# Substitutions in a minibinder against a Fulvivirga winged helix protein

The target is a winged helix DNA-binding protein from Fulvivirga, possibly a single domain of it.

Target sequence: MTDIIEKLGFLSGGSRFRRIYEKLQISGDRIYKDSGLGFKSSWFPVYYVLSRTEEPQTIMEITNQITFSHITVKNIVKELEKEGLVHVSANPEDKRSKLVSLTPKGLKLLDKLNPVWEQISGALREILVAGHPEIIAILERIDNELERNPLHERVSTR

Starting binder sequence: MEYYREFFRKLLRYFPGRFTFYVNSFARRKGLTDDELLNDPEFRRFLDDWIDYYQERYGRRRRR

The two are predicted to dock like this:
């Protein structure tokens, strides 16, 4: 009954998180498709940051709120711009940066997303708590441990 | 004309960060004042998108 990831114990630790992440992303995308919404699970963190403020945000400001890589946030913004969901303009105070804000199309989609996100949050709580009732705290501690002393610093090379 | 001017004021009031960003982006690109933008066909198309959203969000009509 055990697949290869289950058999490897801690060696497969990263693969376990990736497999869970991919399952959740696939389910999220299916929920949006079944709801008739032009949204993707991968867009959520960037879209949520933009939804919380009237003020346009630089890509760096968005990145700092999510702790994703800068390139990941930049690529998501490009996808959102391609779909007409965000407006991107040069920052008059810093020509090296771009400012990003939701368009009217993006705001219309946000209004439809909010009730769906409430339903997703409830279902996600059921899934995660079934693993452990303190799962959020456990994940936070792991995240903090990676920040304190990353994996590559725990392995000796010569 | 008065239709667009009235909604321009409302949009600035209801979306002070987002709509202002859009207006400023257009004004810089076209070299126009706010009053001149109201007569620009491209800006009017974007303004129509904002008006539609405003009416959907804050309008008194409830439609299926």
């Amino acid at each position: 009954m055990t697949d290869i990831i289950e058999k490897l114990g801690f060696l497969s630790g990263g693969s376990r998180f990736r497999r869970i992440y991919e399952k959740l992303q696939i389910s999220g995308d299916r929920i949006y498709k079944d709801s008739g919404l032009g949204f993707k699970s991968s867009w959520f963190p960037v879209y949520y940051v933009l939804s919380r403020t009237e003020e346009p945000q630089t890509i760096m400001e968005i990145t700092n709120q999510i702790t994703f890589s800068h390139i990941t946030v930049k690529n998501i913004v490009k996808e959102l711009e391609k779909e007409g969901l965000v407006h991107v303009s040069a920052n008059p105070e810093d020509k090296r940066s771009k400012l990003v804000s939701l368009t009217p199309k993006g705001l219309k989609l946000l209004d439809k997303l909010n009730p769906v996100w409430e339903q997703i949050s409830g279902a996600l709580r059921e899934i995660l708590v079934a693993g452990h009732p303190e799962i959020i705290a456990i994940l936070e501690r792991i995240d903090n441990e990676l920040e304190r002393n990353p994996l590559h610093e725990r392995v000796s090379t010569r | 004309m008065e239709y667009y001017r009235e909604f321009f004021r409302k949009l600035l009031r209801y979306f002070p960060g987002r709509f202002t960003f859009y207006v400023n982006s257009f004004a810089r690109r076209k070299g126009l004042t706010d009053d001149e933008l109201l007569n620009d066909p491209e800006f009017r198309r974007f303004l129509d998108d904002w008006i539609d959203y405003y009416q959907e969000r804050y309008g008194r009509r409830r439609r299926r």

All structures and effects on binding described here are computed predictions, not laboratory measurements.

## Round 1: Tyr14→Phe, Trp50→Phe, Tyr53→Trp

What comes of exchanging aromatics in the binder's first and fourth helices? The variant ranks far lower than the parent, the best design so far, which is kept. Trp50 lies against the target's Pro104 and Leu107, but the smaller Phe reaches only Pro104. Trp53 preserves the hydrogen bond to the target's Asp111 but no longer packs against it, and Phe14 loses a marginal touch on the target's Glu54. Poorer packing by helix 4 is a plausible cause, though no substitution is tested alone.

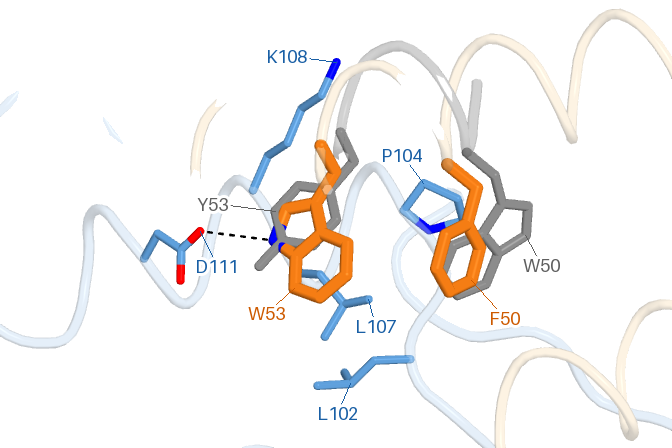
Tyr53→Trp and Trp50→Phe near the target's Pro104, Leu107, Lys108 and Asp111, with old side chains gray, new ones orange and target residues blue. Throughout, dashed lines are the polar contacts of just the one model drawn; a bond that most other predictions lack is treated as absent in the text.

## Round 2: Pro16→Val, Asp52→Ala, Arg57→Val

How does the binder fare with small nonpolar residues at a loop position and two sites in helix 4? It ranks far lower, with no reliable placement on the target. In the parent, Asp52 forms a salt bridge with the target's Lys108, which Ala cannot make, while Pro16 and Arg57 only graze the target's Glu54 and Asp111. Losing the charge pair or the proline's rigidity could matter, but the effects cannot be separated.

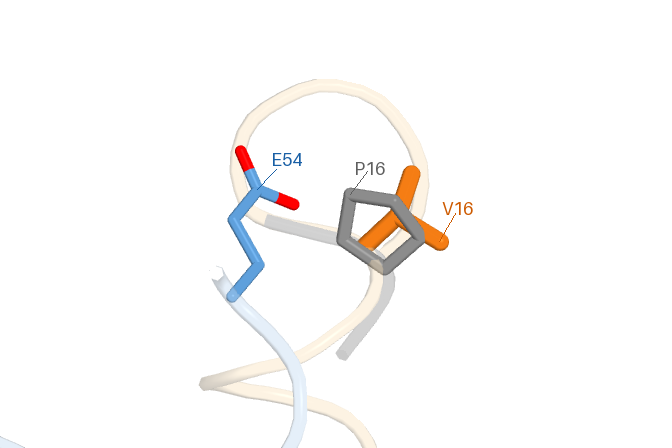
Pro16→Val beside the target's Glu54.

## Round 3: Phe15→Trp, Phe21→Asn

What if a loop aromatic grows while one in helix 2 becomes a small amide? This pair ranks lower. The binder's Phe21 spreads over the target's Pro56, His87, Ser89, Leu99 and Ser101, whereas Asn keeps only the Pro56 packing and hydrogen-bonds to Ser89. Trp15 gains packing on the target's Glu54, but that probably cannot make up for uncovering so much strand surface.

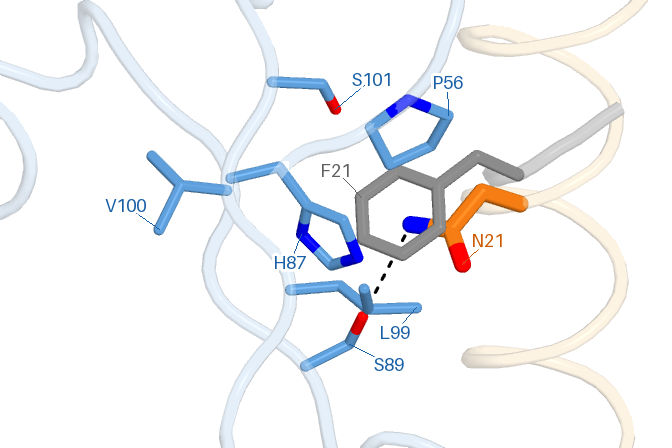
Phe21→Asn facing the target's Pro56, His87, Ser89, Leu99 and Ser101.

## Round 4: Gly17→Arg

Does a long, positive side chain suit the start of the binder's helix 2? Arg17 ranks lower than the parent. It packs on the target's Glu54 and Glu55 and forms a salt bridge with Glu55. However, the backbone hydrogen bonds that the binder's Gly17 and Arg18 make to Glu54 disappear. The likely explanation is that glycine lets the main chain approach this loop closely, which is worth more than the new charge pair.

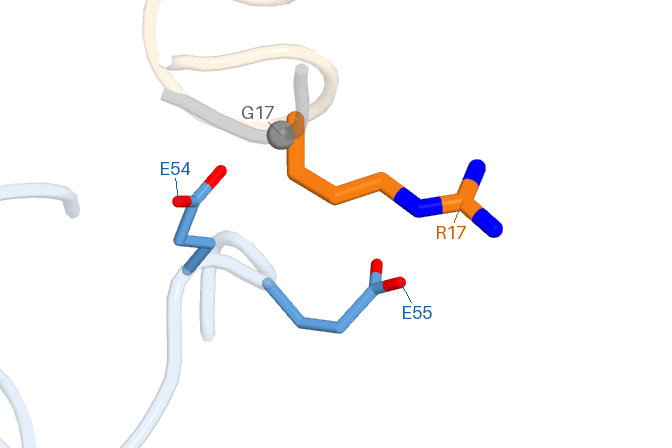
Gly17→Arg beside the target's Glu54 and Glu55.

## Round 5: Tyr22→Leu

What happens when an aliphatic side chain replaces this helix 2 ring? The design ranks higher and becomes the parent. Leu packs on the target's His87 just as Tyr does, so a ring seems unnecessary here. Elsewhere, the binder's Glu56 gains a salt bridge with the target's Lys108, and its Arg18 loses a hydrogen bond to the backbone of the target's Ser51. A small adjustment of the whole pose may account for the gain.

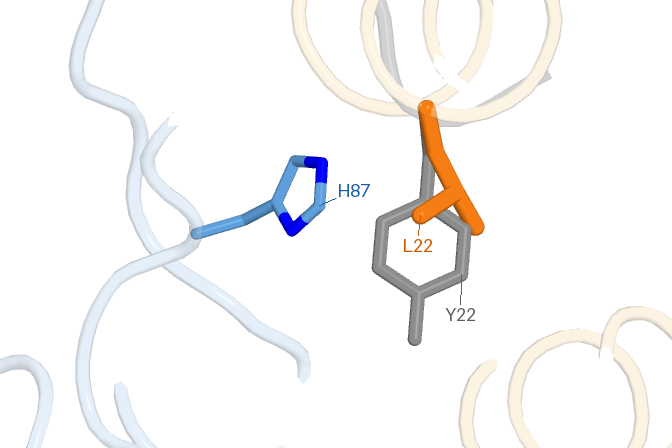
Tyr22→Leu against the target's His87.

## Round 6: Tyr53→Asp

Can a short acid stand in for this tyrosine in helix 4? The result ranks far lower, and its docking is uncertain. The parent's Tyr53 rests on the target's Pro104, Leu107 and Lys108 and hydrogen-bonds to Asp111. Asp lacks the ring for that packing and would bring a negative charge near the target's Asp111, so both shape and charge probably count against it.

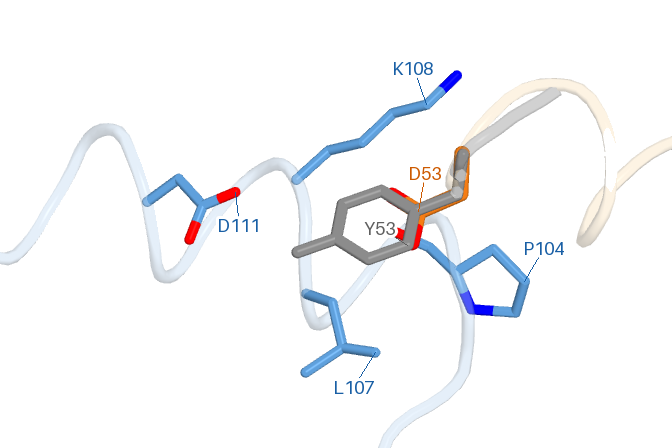
Tyr53→Asp, overlaid on the parent's pose, near the target's Pro104, Leu107, Lys108 and Asp111.

## Round 7: Leu32→Lys, Glu56→Met, Arg57→Lys

Where do a loop lysine and two substitutions late in helix 4 leave the design? It ranks higher, and all three are carried forward. Met56 replaces a salt bridge to the target's Lys108 with packing, plausible because lysine has a long hydrocarbon stem. Lys57 maintains the salt bridge that Arg57 makes with the target's Asp111 in the parent. Binder position 32 has no lasting target contact either way. Met56 is the clearest change at the interface, but the credit belongs to the group.

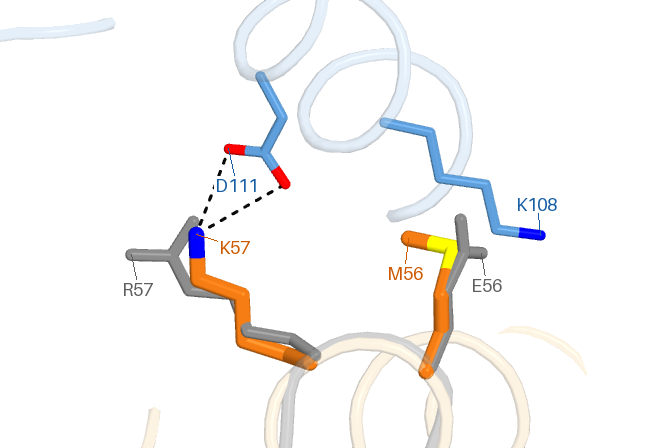
Glu56→Met and Arg57→Lys beside the target's Lys108 and Asp111.

## Round 8: Phe21→Tyr

What does one added hydroxyl do on this helix 2 ring? With Tyr, the binder ranks lower. The ring still meets the target's Pro56 and Leu99 but leaves His87, Ser89 and Ser101, and the binder's Ser25 loses its hydrogen bonds to the target's His87 and Ser89. The hydroxyl apparently unsettles a close fit. Together with the Asn variant, this suggests that the position needs a broad, nonpolar side chain.

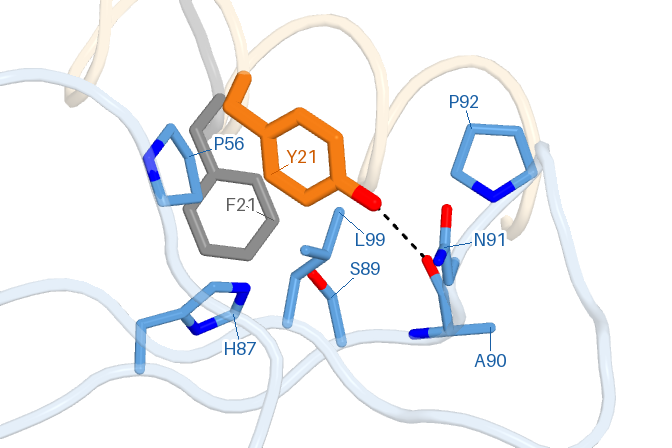
Phe21→Tyr among the target's Pro56, His87, Ser89 and Leu99.

## Round 9: Met1→Ser, Phe26→Met

Do substitutions at the binder's N-terminus and in helix 2 change its standing? They rank higher together, giving a new parent. Neither position holds a steady contact with the target, before or after. The binder's Phe21 extends its packing to the target's Val100, while its Ser25 gives up the hydrogen bond to the target's Ser89. Helix 2 may be sitting slightly differently, but the contacts do not reveal which substitution helps.

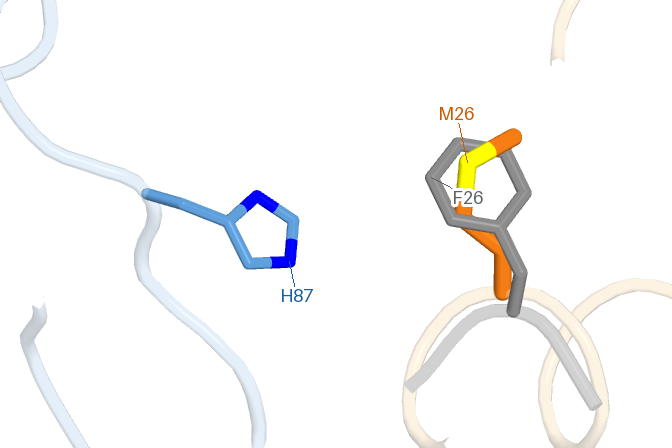
Phe26→Met with the target's His87 nearby.

## Round 10: Val23→Ala

What is the effect of trimming a valine in helix 2? The trimmed design ranks lower, although neither side chain engages the target. The previous shift reverses: the binder's Phe21 leaves the target's Val100, and its Ser25 regains the bond to the target's Ser89. Binder Tyr53 also adds packing on the target's Asp111. Val23 may support the binder's own fold and so help to position Phe21.

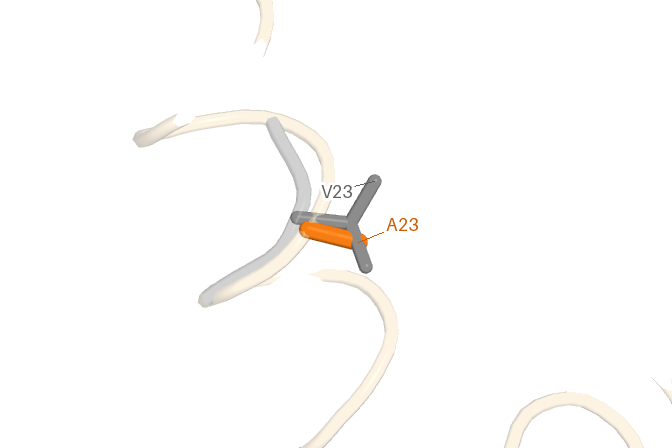
Val23→Ala, with no target residue close enough to draw.

## Round 11: Asn24→Asp, Tyr54→Phe

How about adding a charge in helix 2 and removing a hydroxyl in helix 4? The variant ranks about level with the parent and is not adopted. Both positions stay clear of the target. The binder's Pro16 and Arg18 pick up packing on the target's Glu54 and Leu102, respectively, without a net benefit.

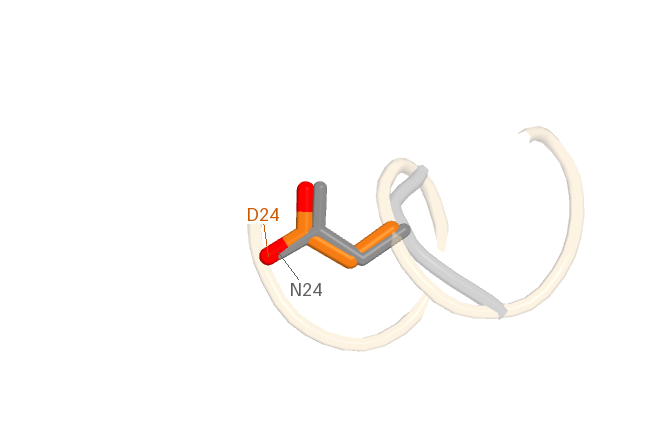
Asn24→Asp, with no target residue within drawing range.

## Round 12: Phe15→Ile, Pro16→Gly, Gly17→Ala

What follows from rewriting the turn into the binder's helix 2? The rewritten design ranks lower. Ile15 and Gly16 only brush the target's Glu54, like their predecessors. Ala17 packs on the target's Glu54 and Glu55, but the backbone hydrogen bonds from binder positions 17 and 18 to Glu54 vanish, as does Arg18's salt bridge to it. The echo of Gly17→Arg suggests that even a methyl group obstructs this approach, although the added flexibility of Gly16 could also contribute.

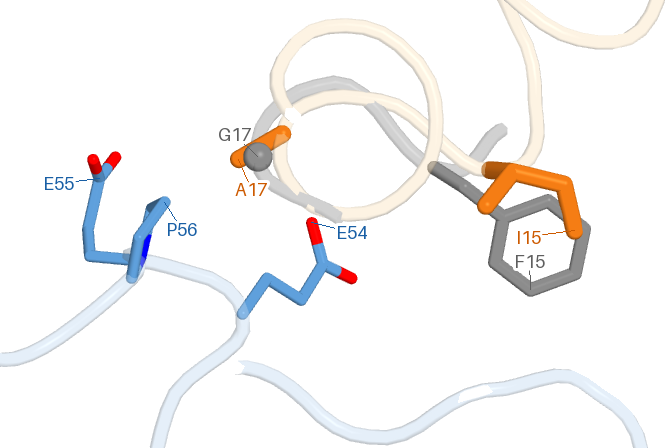
Gly17→Ala and Phe15→Ile near the target's Glu54, Glu55 and Pro56.

## Round 13: Tyr53→Gln

Will a neutral polar side chain serve at this helix 4 position? Gln53 ranks far lower, and no dependable pose emerges. It could in principle hydrogen-bond to the target's Asp111, but it has no ring to lay over Pro104, Leu107 and Lys108. Since Gln is uncharged, repulsion is unlikely to be the whole story for Asp53; both variants point to a need for tyrosine's packing.

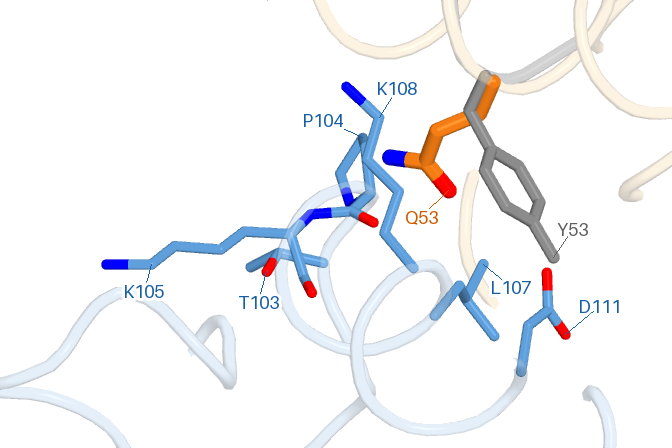
Tyr53→Gln, superimposed on the parent's pose, near the target's Pro104, Leu107, Lys108 and Asp111.

## Round 14: Lys10→Leu, Phe15→Tyr

How does a leucine in helix 1 combine with a tyrosine in the following loop? The ranking is essentially unchanged, so the parent stays. Binder position 10 has no stable target contact as Lys or Leu. Tyr15 turns a glancing touch on the target's Glu54 into packing, which appears to add little.

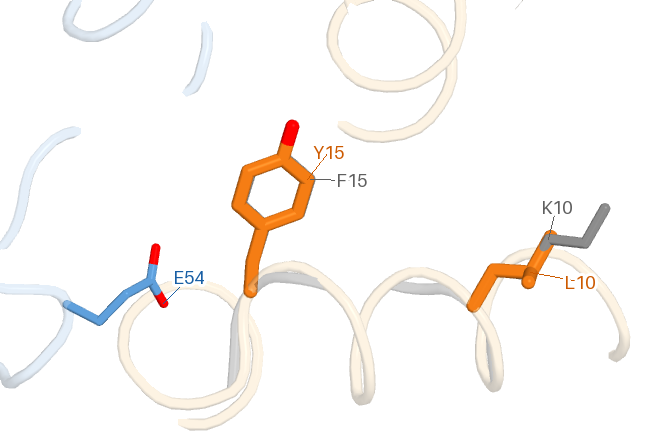
Phe15→Tyr and Lys10→Leu, shown with the target's Glu54.

## Round 15: Phe15→Tyr, Asp34→Tyr

What if the same loop tyrosine is paired with another in helix 3? This design ranks about the same as the parent, and neither substitution is kept. Tyr15 again packs on the target's Glu54, while binder position 34 remains off the interface. Similar results with different partners suggest that Tyr15 is tolerated but brings no advantage.

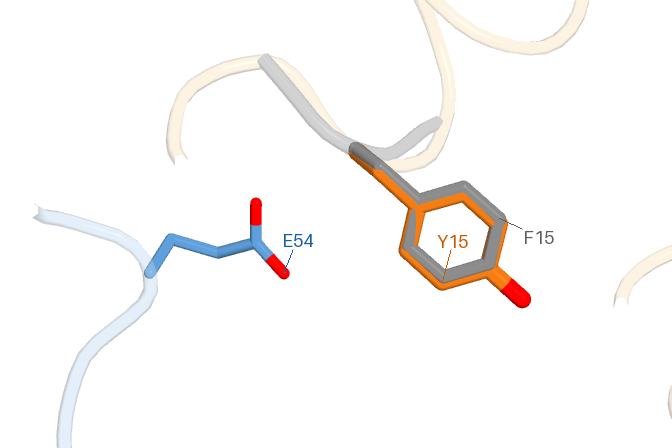
Phe15→Tyr next to the target's Glu54.

## Round 16: Arg28→Lys, Met56→Phe

How do a shorter base in helix 2 and an aromatic in helix 4 perform? Together they rank lower. The binder's Arg28 packs on the target's Pro92, which Lys hardly reaches, perhaps because it lacks arginine's broad, flat end. Phe56 packs on the target's Lys108 as Met does, and the binder's Phe21 loses the target's Val100. Either substitution could be responsible.

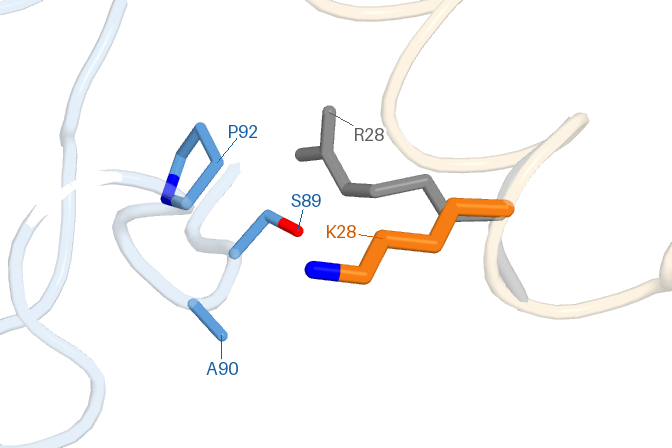
Arg28→Lys near the target's Ser89, Ala90 and Pro92.

## The resulting design and what the target favors

The best design comes from round 9 and carries Met1→Ser, Tyr22→Leu, Phe26→Met, Leu32→Lys, Glu56→Met and Arg57→Lys. It ranks far higher than the starting binder, and its interface is predicted with confidence.

Final sequence: SEYYREFFRKLLRYFPGRFTFLVNSMARRKGKTDDELLNDPEFRRFLDDWIDYYQMKYGRRRRR

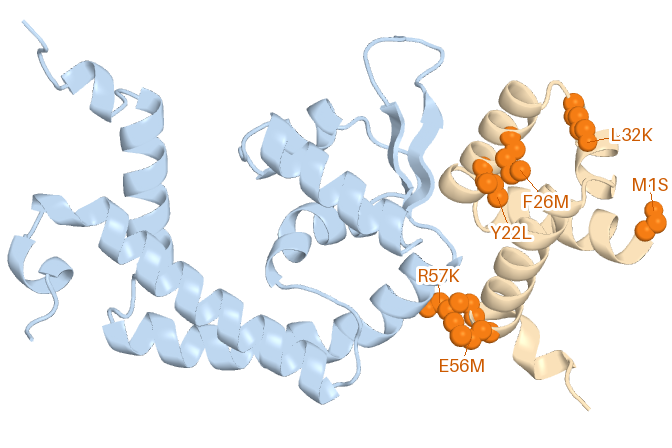
The final complex, with the target pale blue, the binder pale orange and side chains that differ from the start as orange spheres.

At the target's Glu54 loop, the predictions favor a close backbone approach by the binder's Gly17 and Arg18. The arginine also forms a salt bridge with Glu54 and hydrogen-bonds to the backbone of the target's Leu50 and Thr53. Designs with a side chain at position 17 lose the main-chain bonds to Glu54 and rank lower.

On the target's strands, the predictions favor a plain phenyl ring at binder position 21, covering His87, Ser89 and Leu99 to Ser101 along with nearby Pro56. Polar replacements there are best avoided. The binder's Leu22 and Ser25 engage the target's His87, and its Arg28 rests on the target's Pro92. Val23 is worth keeping despite making no direct contact.

Along the target's helix from Pro104 to Asp111, the predictions favor large aromatics: the binder's Trp50 and especially Tyr53, which combines packing with a hydrogen bond to Asp111. Around them, the best design sets Asp52 and Met56 against the target's Lys108 and Lys57 against its Asp111, though none of these is tested alone. Above all, the predictions argue against replacing Tyr53 with a smaller polar residue, which leaves the binder without a reliable pose.